A patch of protein surface that mixes charged and hydrophobic side chains poses two problems at once: a binder must cover the nonpolar groups while leaving the charged ones with either a partner or access to water. The patch considered here lies on a bacterial four helix bundle protein, and the binder is a nanobody of 118 residues. Every structure and every verdict below comes from computational prediction, with no affinity measured.

The target sequence is: MNPDKFKQRTQQLAIEIIKLVDELPPNAVGQAVGNQLVRAGTSVGANYRAACRAKSTADMVNKLKIVEEEADETLYWLEILVQAGIVPATRISLLYDEMNQILSMTIASIKTLRARKSQH

The starting nanobody sequence is: QVQLQESGGGLVQAGGSLRLSCAASGYTFSNSTVGWYRQAPGKEREFVAAISSAGLIKYADSVKGRFTISRDNAKNTVYLQMNSLKPEDTAVYYCAADKSILSPDTYWGQGTQVTVSS

Computed backbone of the complex, before any changes:
């Protein structure tokens, strides 16, 4: 995946998450989960941009680990919304699938970078 | 009250192209996911493509690389560009939109016939 396409995909995800949270019920649970979801979901793209500016392979791996953590946390909060009966699974399936692909590609990128580093 | 209207269907030879449109009245797509589904005679309705409000897109494997979904929120319309059509693409094509993010209910159009001759 080239970095520009990855940046675009993570930005679209952030916008989709903002729109989802804006439509959550204005109650204590919707606000609490919504705040976490916005923070984690928008941080994926922000931290990927930081990884693109990494000063070394080790620095890039460290920053991509943050992308991985934020993507996984976003998936967790989406699962909470579904399991708690707040949002039907069918309504967030595209968002969930796209974030899961971002997570998988991030994990694969880290593995590739670590393999190159260990070769000396 | 709420109506989704498909258009652009018709008869086309294999290898040809068609562009389907789905326009809404009494409903605005701006915050909804819109999908295309199709049903051939004697078969179950199947997913073709979907586009979210922010532009996330998914295709069925059978149409990837041949079909392109897009949306124009100013016109309240979603399009399906179908290229390299095959006889197995023959079906009634339906557009569908969610009623809200919080509801499993879906608005469906009446469908438009696509027939691909060999």
């Amino acid at each position: 995946m080239n970095p520009d396409k990855f940046k675009q995909r993570t930005q679209q995800l952030a916008i989709e998450i903002i729109k989802l949270v804006d439509e959550l019920p204005p109650n204590a649970v919707g606000q609490a989960v919504g705040n976490q979801l916005v923070r984690a979901g928008t941080s994926v793209g922000a931290n990927y941009r930081a990884a693109c500016r990494a000063k070394s392979t080790a620095d890039m791996v460290n920053k991509l680990k943050i992308v991985e953590e934020e993507a996984d946390e976003t998936l967790y909060w989406l699962e909470i919304l579904v399991q708690a009966g707040i949002v039907p699974a069918t309504r967030i399936s595209l968002l969930y699938d796209e974030m899961n692909q971002i997570l998988s590609m991030t994990i694969a990128s880290i593995k590739t970078l670590r393999a190159r580093k260990s070769q000396h | 009250q709420v109506q989704l209207q498909e258009s652009g269907g018709g008869l086309v030879q294999a290898g040809g192209s068609l562009r389907l449109s789905c326009a809404a009245s009494g409903y605005t797509f701006s915050n909804s996911t819109v999908g295309w589904y199709r049903q051939a005679p004697g078969k179950e309705r199947e997913f073709v493509a979907a586009i979210s409000s922010a532009g996330l897109i998914k295709y069925a494997d059978s149409v990837k690389g041949r079909f392109t979904i897009s949306r124009d929120n100013a016109k309240n319309t979603v399009y399906l560009q179908m290229n390299s059509l095959k006889p197995e693409d023959t079906a009634v094509y339906y557009c569908a939109a969610d009623k809200s993010i919080l509801s499993p209910d879906t608005y469906w159009g009446q469908g438009t016939q696509v027939t691909v001759s060999s």

Residues are numbered sequentially along each chain, without an antibody numbering scheme. In the starting model, the nanobody's CDR2 loop lies against the target's helical residues around Glu16 and Leu94, and its Lys58 forms a salt bridge with target Asp97. CDR3 gathers around target Arg91 and reaches the loop prolines Pro25 and Pro88. Each trial makes one substitution in the running best, which at first is the starting nanobody.

Trial 1 changes leucine 56 to lysine in CDR2, and the modelled interaction gets much weaker. The leucine rests against the target's Gln12, Glu16, Leu95 and Glu98, whereas the lysine variant cannot be placed reliably. Nearby glutamates might seem to invite a positive charge, but this partly hydrophobic spot probably makes one costly to bury.

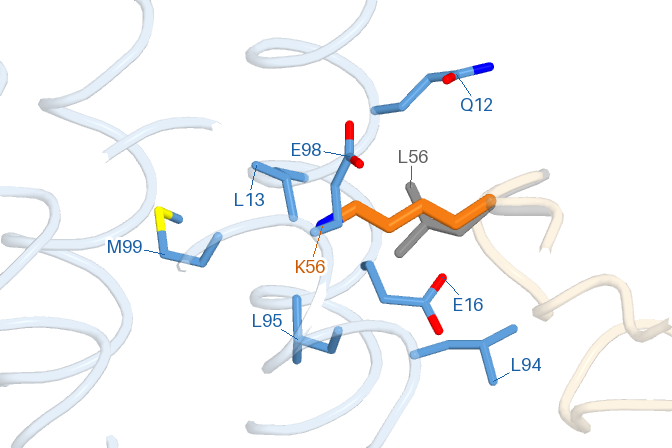
Leucine 56 (gray) to lysine (orange), overlaid on the earlier pose, with target residues including Glu16, Leu95 and Glu98 in blue. Throughout, dashed lines are the polar contacts of just the one model drawn; some don't hold up in repeat predictions, and the text doesn't count them.

Trial 2, serine 52 to aspartate in CDR2, also greatly weakens the modelled interaction. The serine hydrogen bonds to target Glu16, and no dependable pose emerges without it. A likely reason is that aspartate removes a hydrogen bond donor and sets one negative charge beside another.

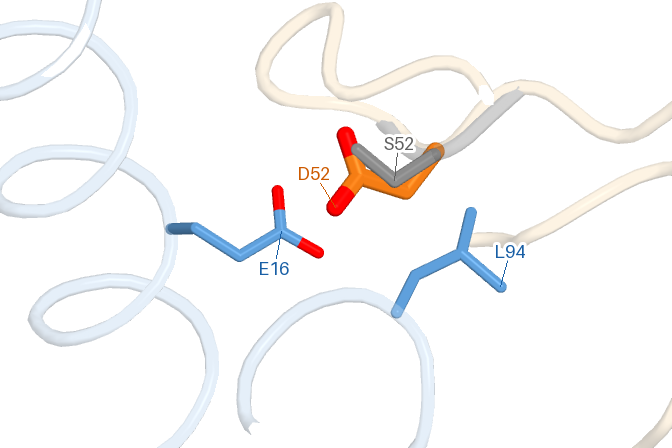
Serine 52 to aspartate, overlaid on the earlier pose, with target Glu16 and Leu94.

Trial 3 takes leucine 102 to phenylalanine in CDR3, and the modelled interaction is far weaker. The leucine lies against target Pro25. Aromatic rings often stack well on proline, but this variant's placement is too uncertain for its contacts to be interpreted.

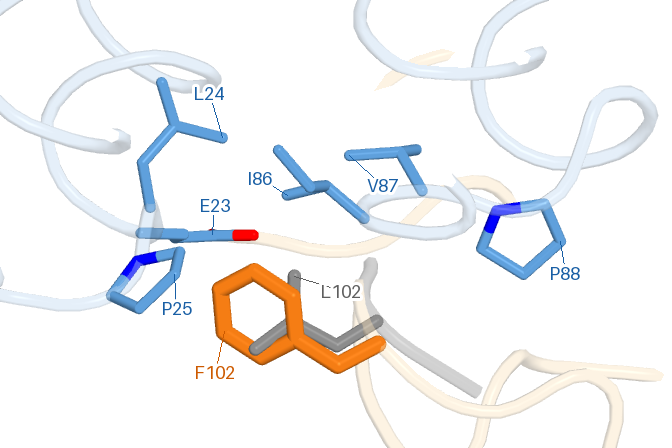
Leucine 102 to phenylalanine, with target Glu23, Pro25 and Pro88.

In trial 4, leucine 56 to isoleucine makes the modelled interaction stronger. The side chain keeps its contacts with target Glu16, Leu95 and Glu98, and exchanges Gln12 for Leu13 and Leu94. Nearby, the binder's Ser53 trades a backbone hydrogen bond with target Lys19 for a hydrogen bond to Glu16. Isoleucine is as nonpolar as leucine but branches closer to the backbone, which seems to fit the target's cluster of leucines better. This variant becomes the running best.

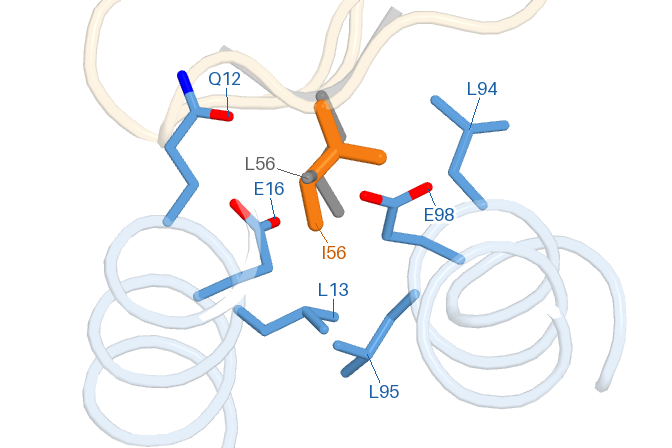
Leucine 56 to isoleucine, with target Leu13, Glu16, Leu94 and Leu95.

Trial 5 converts alanine 54 to tyrosine in CDR2, leaving a much weaker modelled interaction. Like alanine, the tyrosine touches target Ile15 and Glu16 and makes a backbone hydrogen bond to Glu16, and it also reaches Gln12. The contacts do not explain the loss, though a large residue may be hard to accommodate so close to the helix.

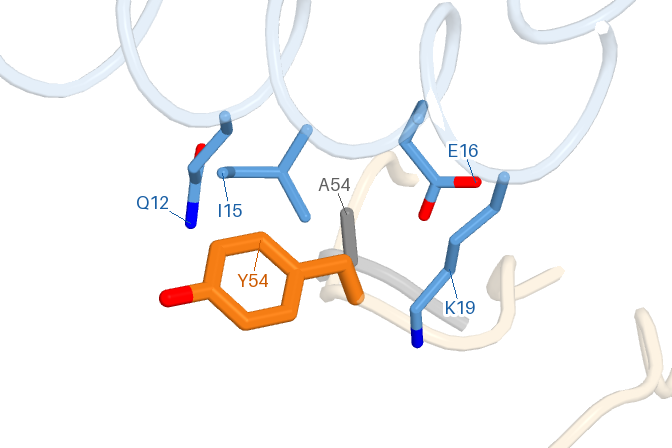
Alanine 54 to tyrosine, with target Gln12, Ile15 and Glu16.

With serine 100 to glutamate in CDR3, trial 6 sharply weakens the modelled interaction. The serine makes a backbone hydrogen bond to target Arg91, while the variant has no trustworthy pose. The longer, charged side chain may disturb the loop, and having an arginine nearby evidently does not guarantee a useful salt bridge.

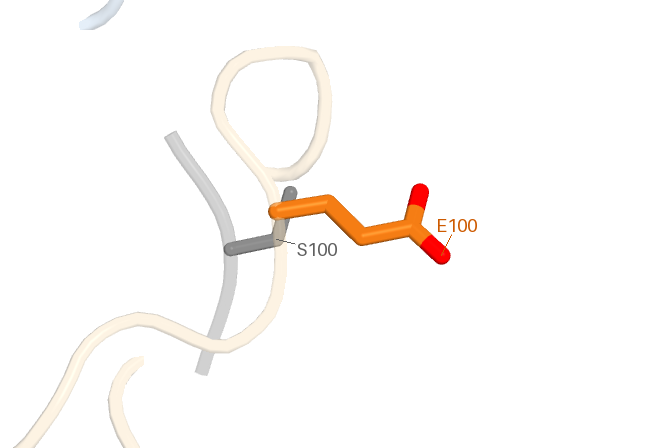
Serine 100 to glutamate, with no target residue near enough to be drawn.

Trial 7 changes aspartate 105 to tryptophan in CDR3, and the modelled interaction becomes far weaker. The aspartate is another backbone hydrogen bond partner of target Arg91. The variant cannot be positioned with confidence, perhaps because the indole ring crowds the loop around that arginine.

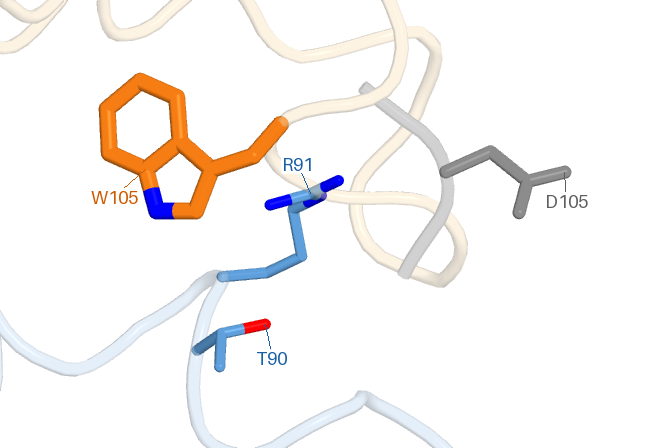
Aspartate 105 to tryptophan, overlaid on the earlier pose, with target Thr90 and Arg91.

Trial 8, alanine 54 to asparagine, weakens the modelled interaction greatly. Residue 54 keeps its contact with target Ile15 and its backbone hydrogen bond to Glu16, and adds one to Gln12. In CDR3, Ser100 and Leu102 pick up contacts with target Glu23, while Pro104 leaves target Pro88. Since tyrosine and asparagine both fare badly despite new contacts, position 54 appears to prefer a very small side chain.

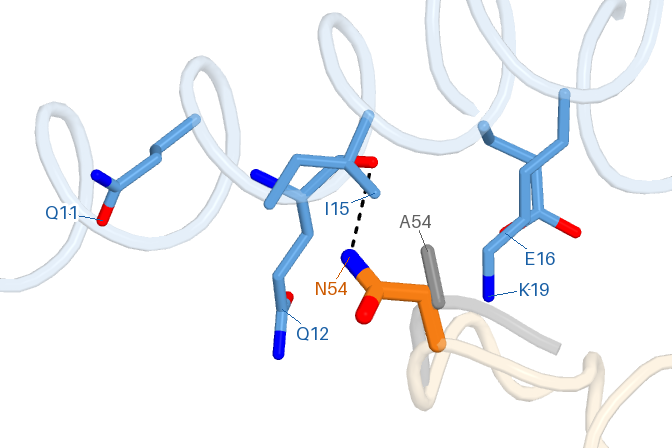
Alanine 54 to asparagine, with target Gln12, Ile15 and Glu16.

Trial 9 repeats leucine 102 to phenylalanine, now alongside Ile56, and again the modelled interaction is much weaker. This time the pose can be read: the ring keeps the contact with target Pro25 and spreads over Glu23, Leu24 and Val87, but the binder's Pro104 loses target Pro88. The ring may win its extra surface by displacing the rest of the loop.

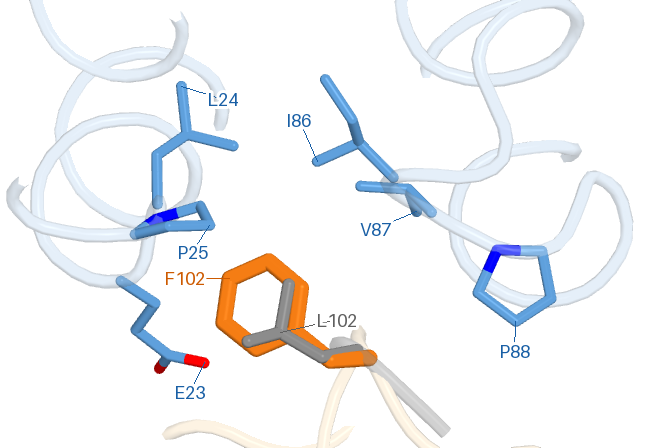
Leucine 102 to phenylalanine, with target Glu23, Leu24, Pro25 and Val87.

In trial 10, proline 104 to tryptophan in CDR3 gives a far weaker modelled interaction. The proline sits against target Pro88 and makes a backbone hydrogen bond to Arg91, whereas the variant finds no convincing pose. Proline restricts the backbone, so the substitution probably removes a brace from the loop as well as adding bulk.

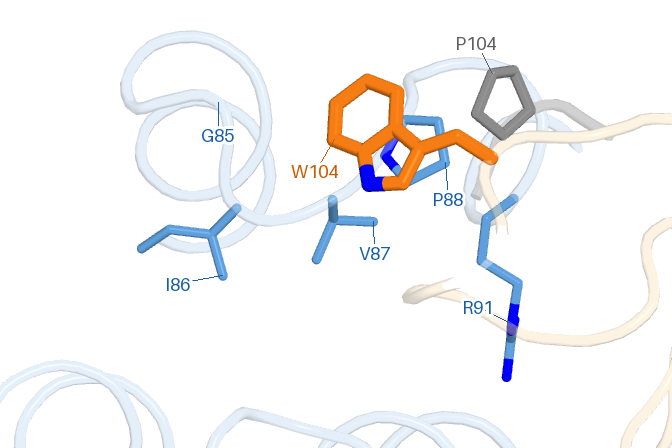
Proline 104 to tryptophan, with target Pro88 and Arg91.

Trial 11, aspartate 105 to serine, leaves the modelled interaction essentially unchanged. The serine only grazes target Arg91 where aspartate made a backbone hydrogen bond. The binder's Ser100 exchanges its bond with Arg91 for one with target Glu23, Ile101 shifts from Glu23 to target Lys19, Ser30 gains a backbone hydrogen bond to Lys19, and Leu102 leaves target Pro25. These changes apparently balance, suggesting that tryptophan's problem at 105 is its size more than the missing charge. The running best keeps aspartate.

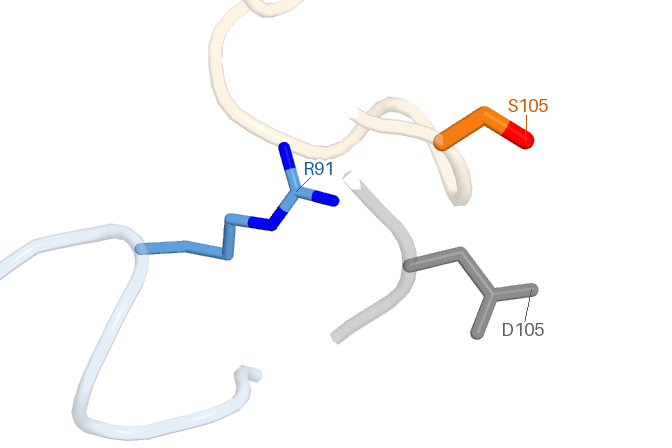
Aspartate 105 to serine, with target Arg91.

Trial 12 turns leucine 102 to histidine, and the modelled interaction gets much weaker. A hydrogen bond to the backbone of target Glu23 replaces the contact with Pro25, and the binder's Ile101 reaches target Val87. However, the binder's Asp98 loses both its packing and its salt bridge with target Arg91, and Ser100 loses its backbone bond to that arginine. As with phenylalanine, a ring here seems to unsettle other parts of CDR3.

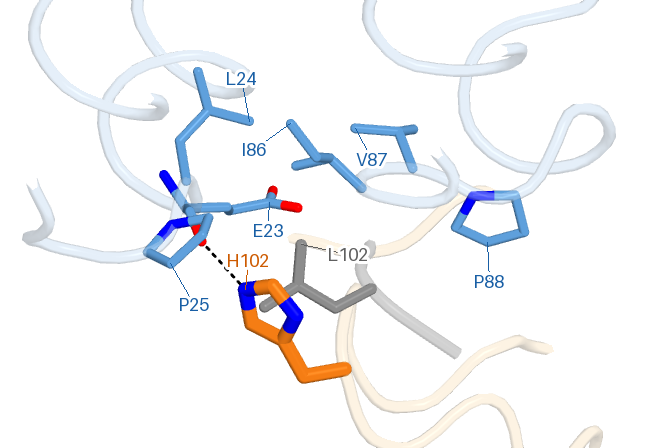
Leucine 102 to histidine, with target Glu23, Leu24 and Pro25.

Threonine 106 to tryptophan in CDR3, in trial 13, weakens the modelled interaction by a wide margin. The threonine hydrogen bonds to target Arg91, but the tryptophan merely brushes target Thr90, and the binder's Ser100 also lets go of Arg91. A compact polar group probably serves the arginine better than a ring that finds little to cover.

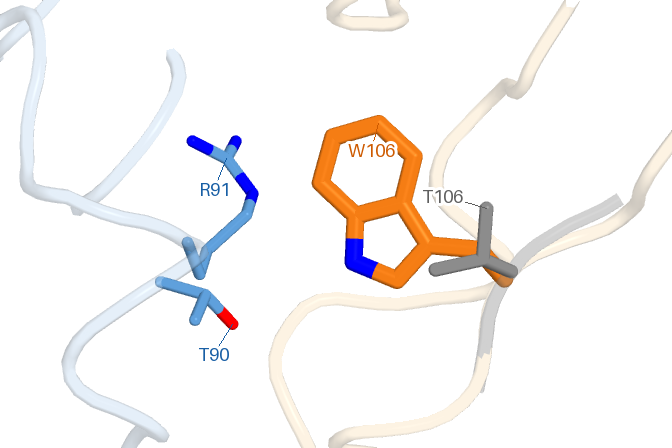
Threonine 106 to tryptophan, with target Thr90 and Arg91.

Trial 14 shortens leucine 102 to valine, and the modelled interaction stays about level. Valine gives up the packing against target Pro25 and makes only glancing contact with Glu23, Ile86 and Pro88. The proline contact thus seems dispensable, and what matters at 102 may be avoiding a ring. Leucine stays in the running best.

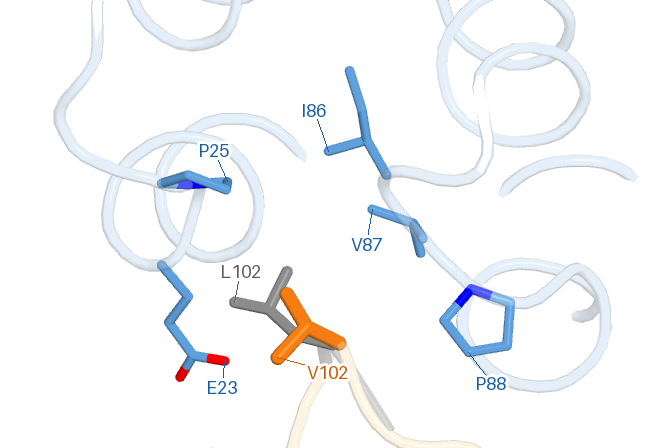
Leucine 102 to valine, with target Glu23, Pro25, Ile86 and Pro88.

Trial 15 changes isoleucine 101 to arginine in CDR3, and the modelled interaction gets stronger. Isoleucine lies against target Leu20, Glu23 and Arg91. Arginine leaves Arg91, packs along Lys19, Leu20 and Glu23, forms salt bridges with Glu16 and Glu23, and adds a backbone hydrogen bond to Glu23. In CDR2, Ala54 and Ile56 gain contact with target Gln12, while Ile56 loses Leu95. The gain plausibly arises because arginine's hydrocarbon stem still covers Leu20 while its charged tip pairs with the glutamates on either side. Arg101 joins Ile56 in the running best.

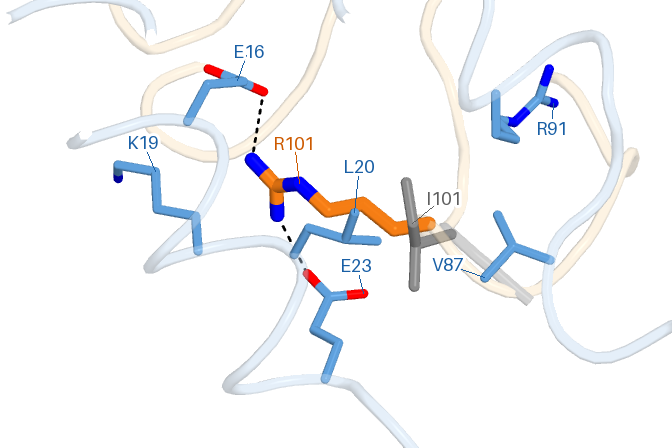
Isoleucine 101 to arginine, with target Glu16, Lys19, Leu20 and Glu23.

In trial 16, arginine 101 to valine makes the modelled interaction weaker. Valine still touches target Leu20 and Glu23, but the salt bridges, the backbone hydrogen bond and the Lys19 contact disappear, and the binder's Ile56 loses target Gln12. This supports the inference that reach and charge add something here that nonpolar packing alone cannot.

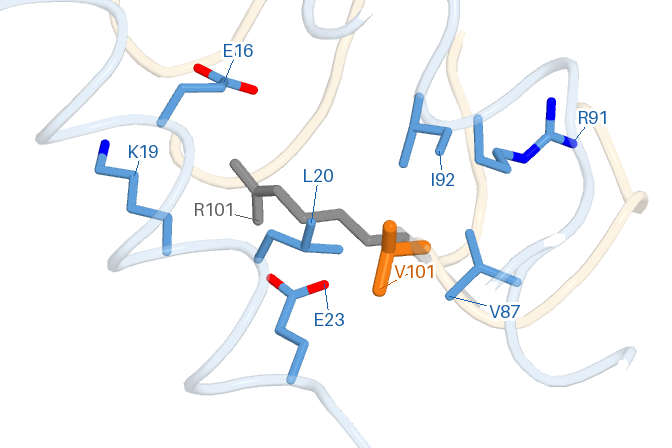
Arginine 101 to valine, with target Glu16, Leu20 and Glu23.

Trial 17, serine 52 to tyrosine, produces a much weaker modelled interaction. The tyrosine lies against target Glu16, Leu94 and Leu95 and hydrogen bonds to the backbone of both leucines. However, the serine's hydrogen bond to Glu16 is gone, and the binder's Ile56 loses its contact with Leu94. Taken with aspartate, this suggests that position 52 needs a small, neutral donor for Glu16.

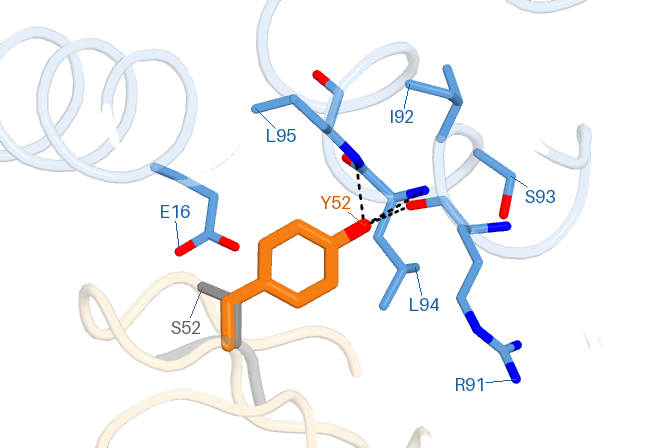
Serine 52 to tyrosine, with target Glu16, Leu94 and Leu95.

The best design overall therefore carries two substitutions, leucine 56 to isoleucine and isoleucine 101 to arginine. Its interface is predicted with confidence, and its modelled interaction is far stronger than that of the starting nanobody.

Its sequence is: QVQLQESGGGLVQAGGSLRLSCAASGYTFSNSTVGWYRQAPGKEREFVAAISSAGIIKYADSVKGRFTISRDNAKNTVYLQMNSLKPEDTAVYYCAADKSRLSPDTYWGQGTQVTVSS

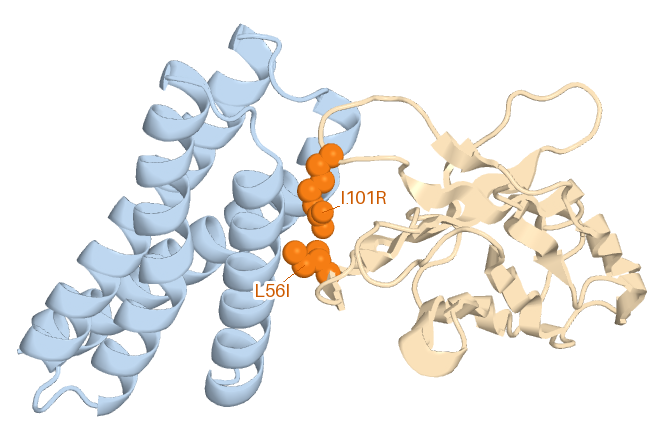
The final complex, with the target in pale blue, the binder in pale orange and the substituted side chains, Ile56 and Arg101, as orange spheres.

Against this target, the predictions favor a binder that attends closely to Glu16 and Arg91. In CDR2, that means serines at 52 and 53 hydrogen bonding to target Glu16, a small alanine at 54, and isoleucine at 56 against target Leu13 and Leu94, with Lys58 retaining its salt bridge to target Asp97. In CDR3, they favor a long, positive arginine at 101 spanning target Glu16 and Glu23, and a loop in which Asp98, Ser100, Ser103, Pro104, Asp105 and Thr106 surround target Arg91, largely through backbone hydrogen bonds. There is some latitude for valine at 102 or serine at 105. The predictions disfavor aspartate at 52, asparagine at 54, lysine at 56, glutamate at 100, and the aromatic rings tried at 52, 54, 102, 104, 105 and 106, even where a larger side chain touches more of the target.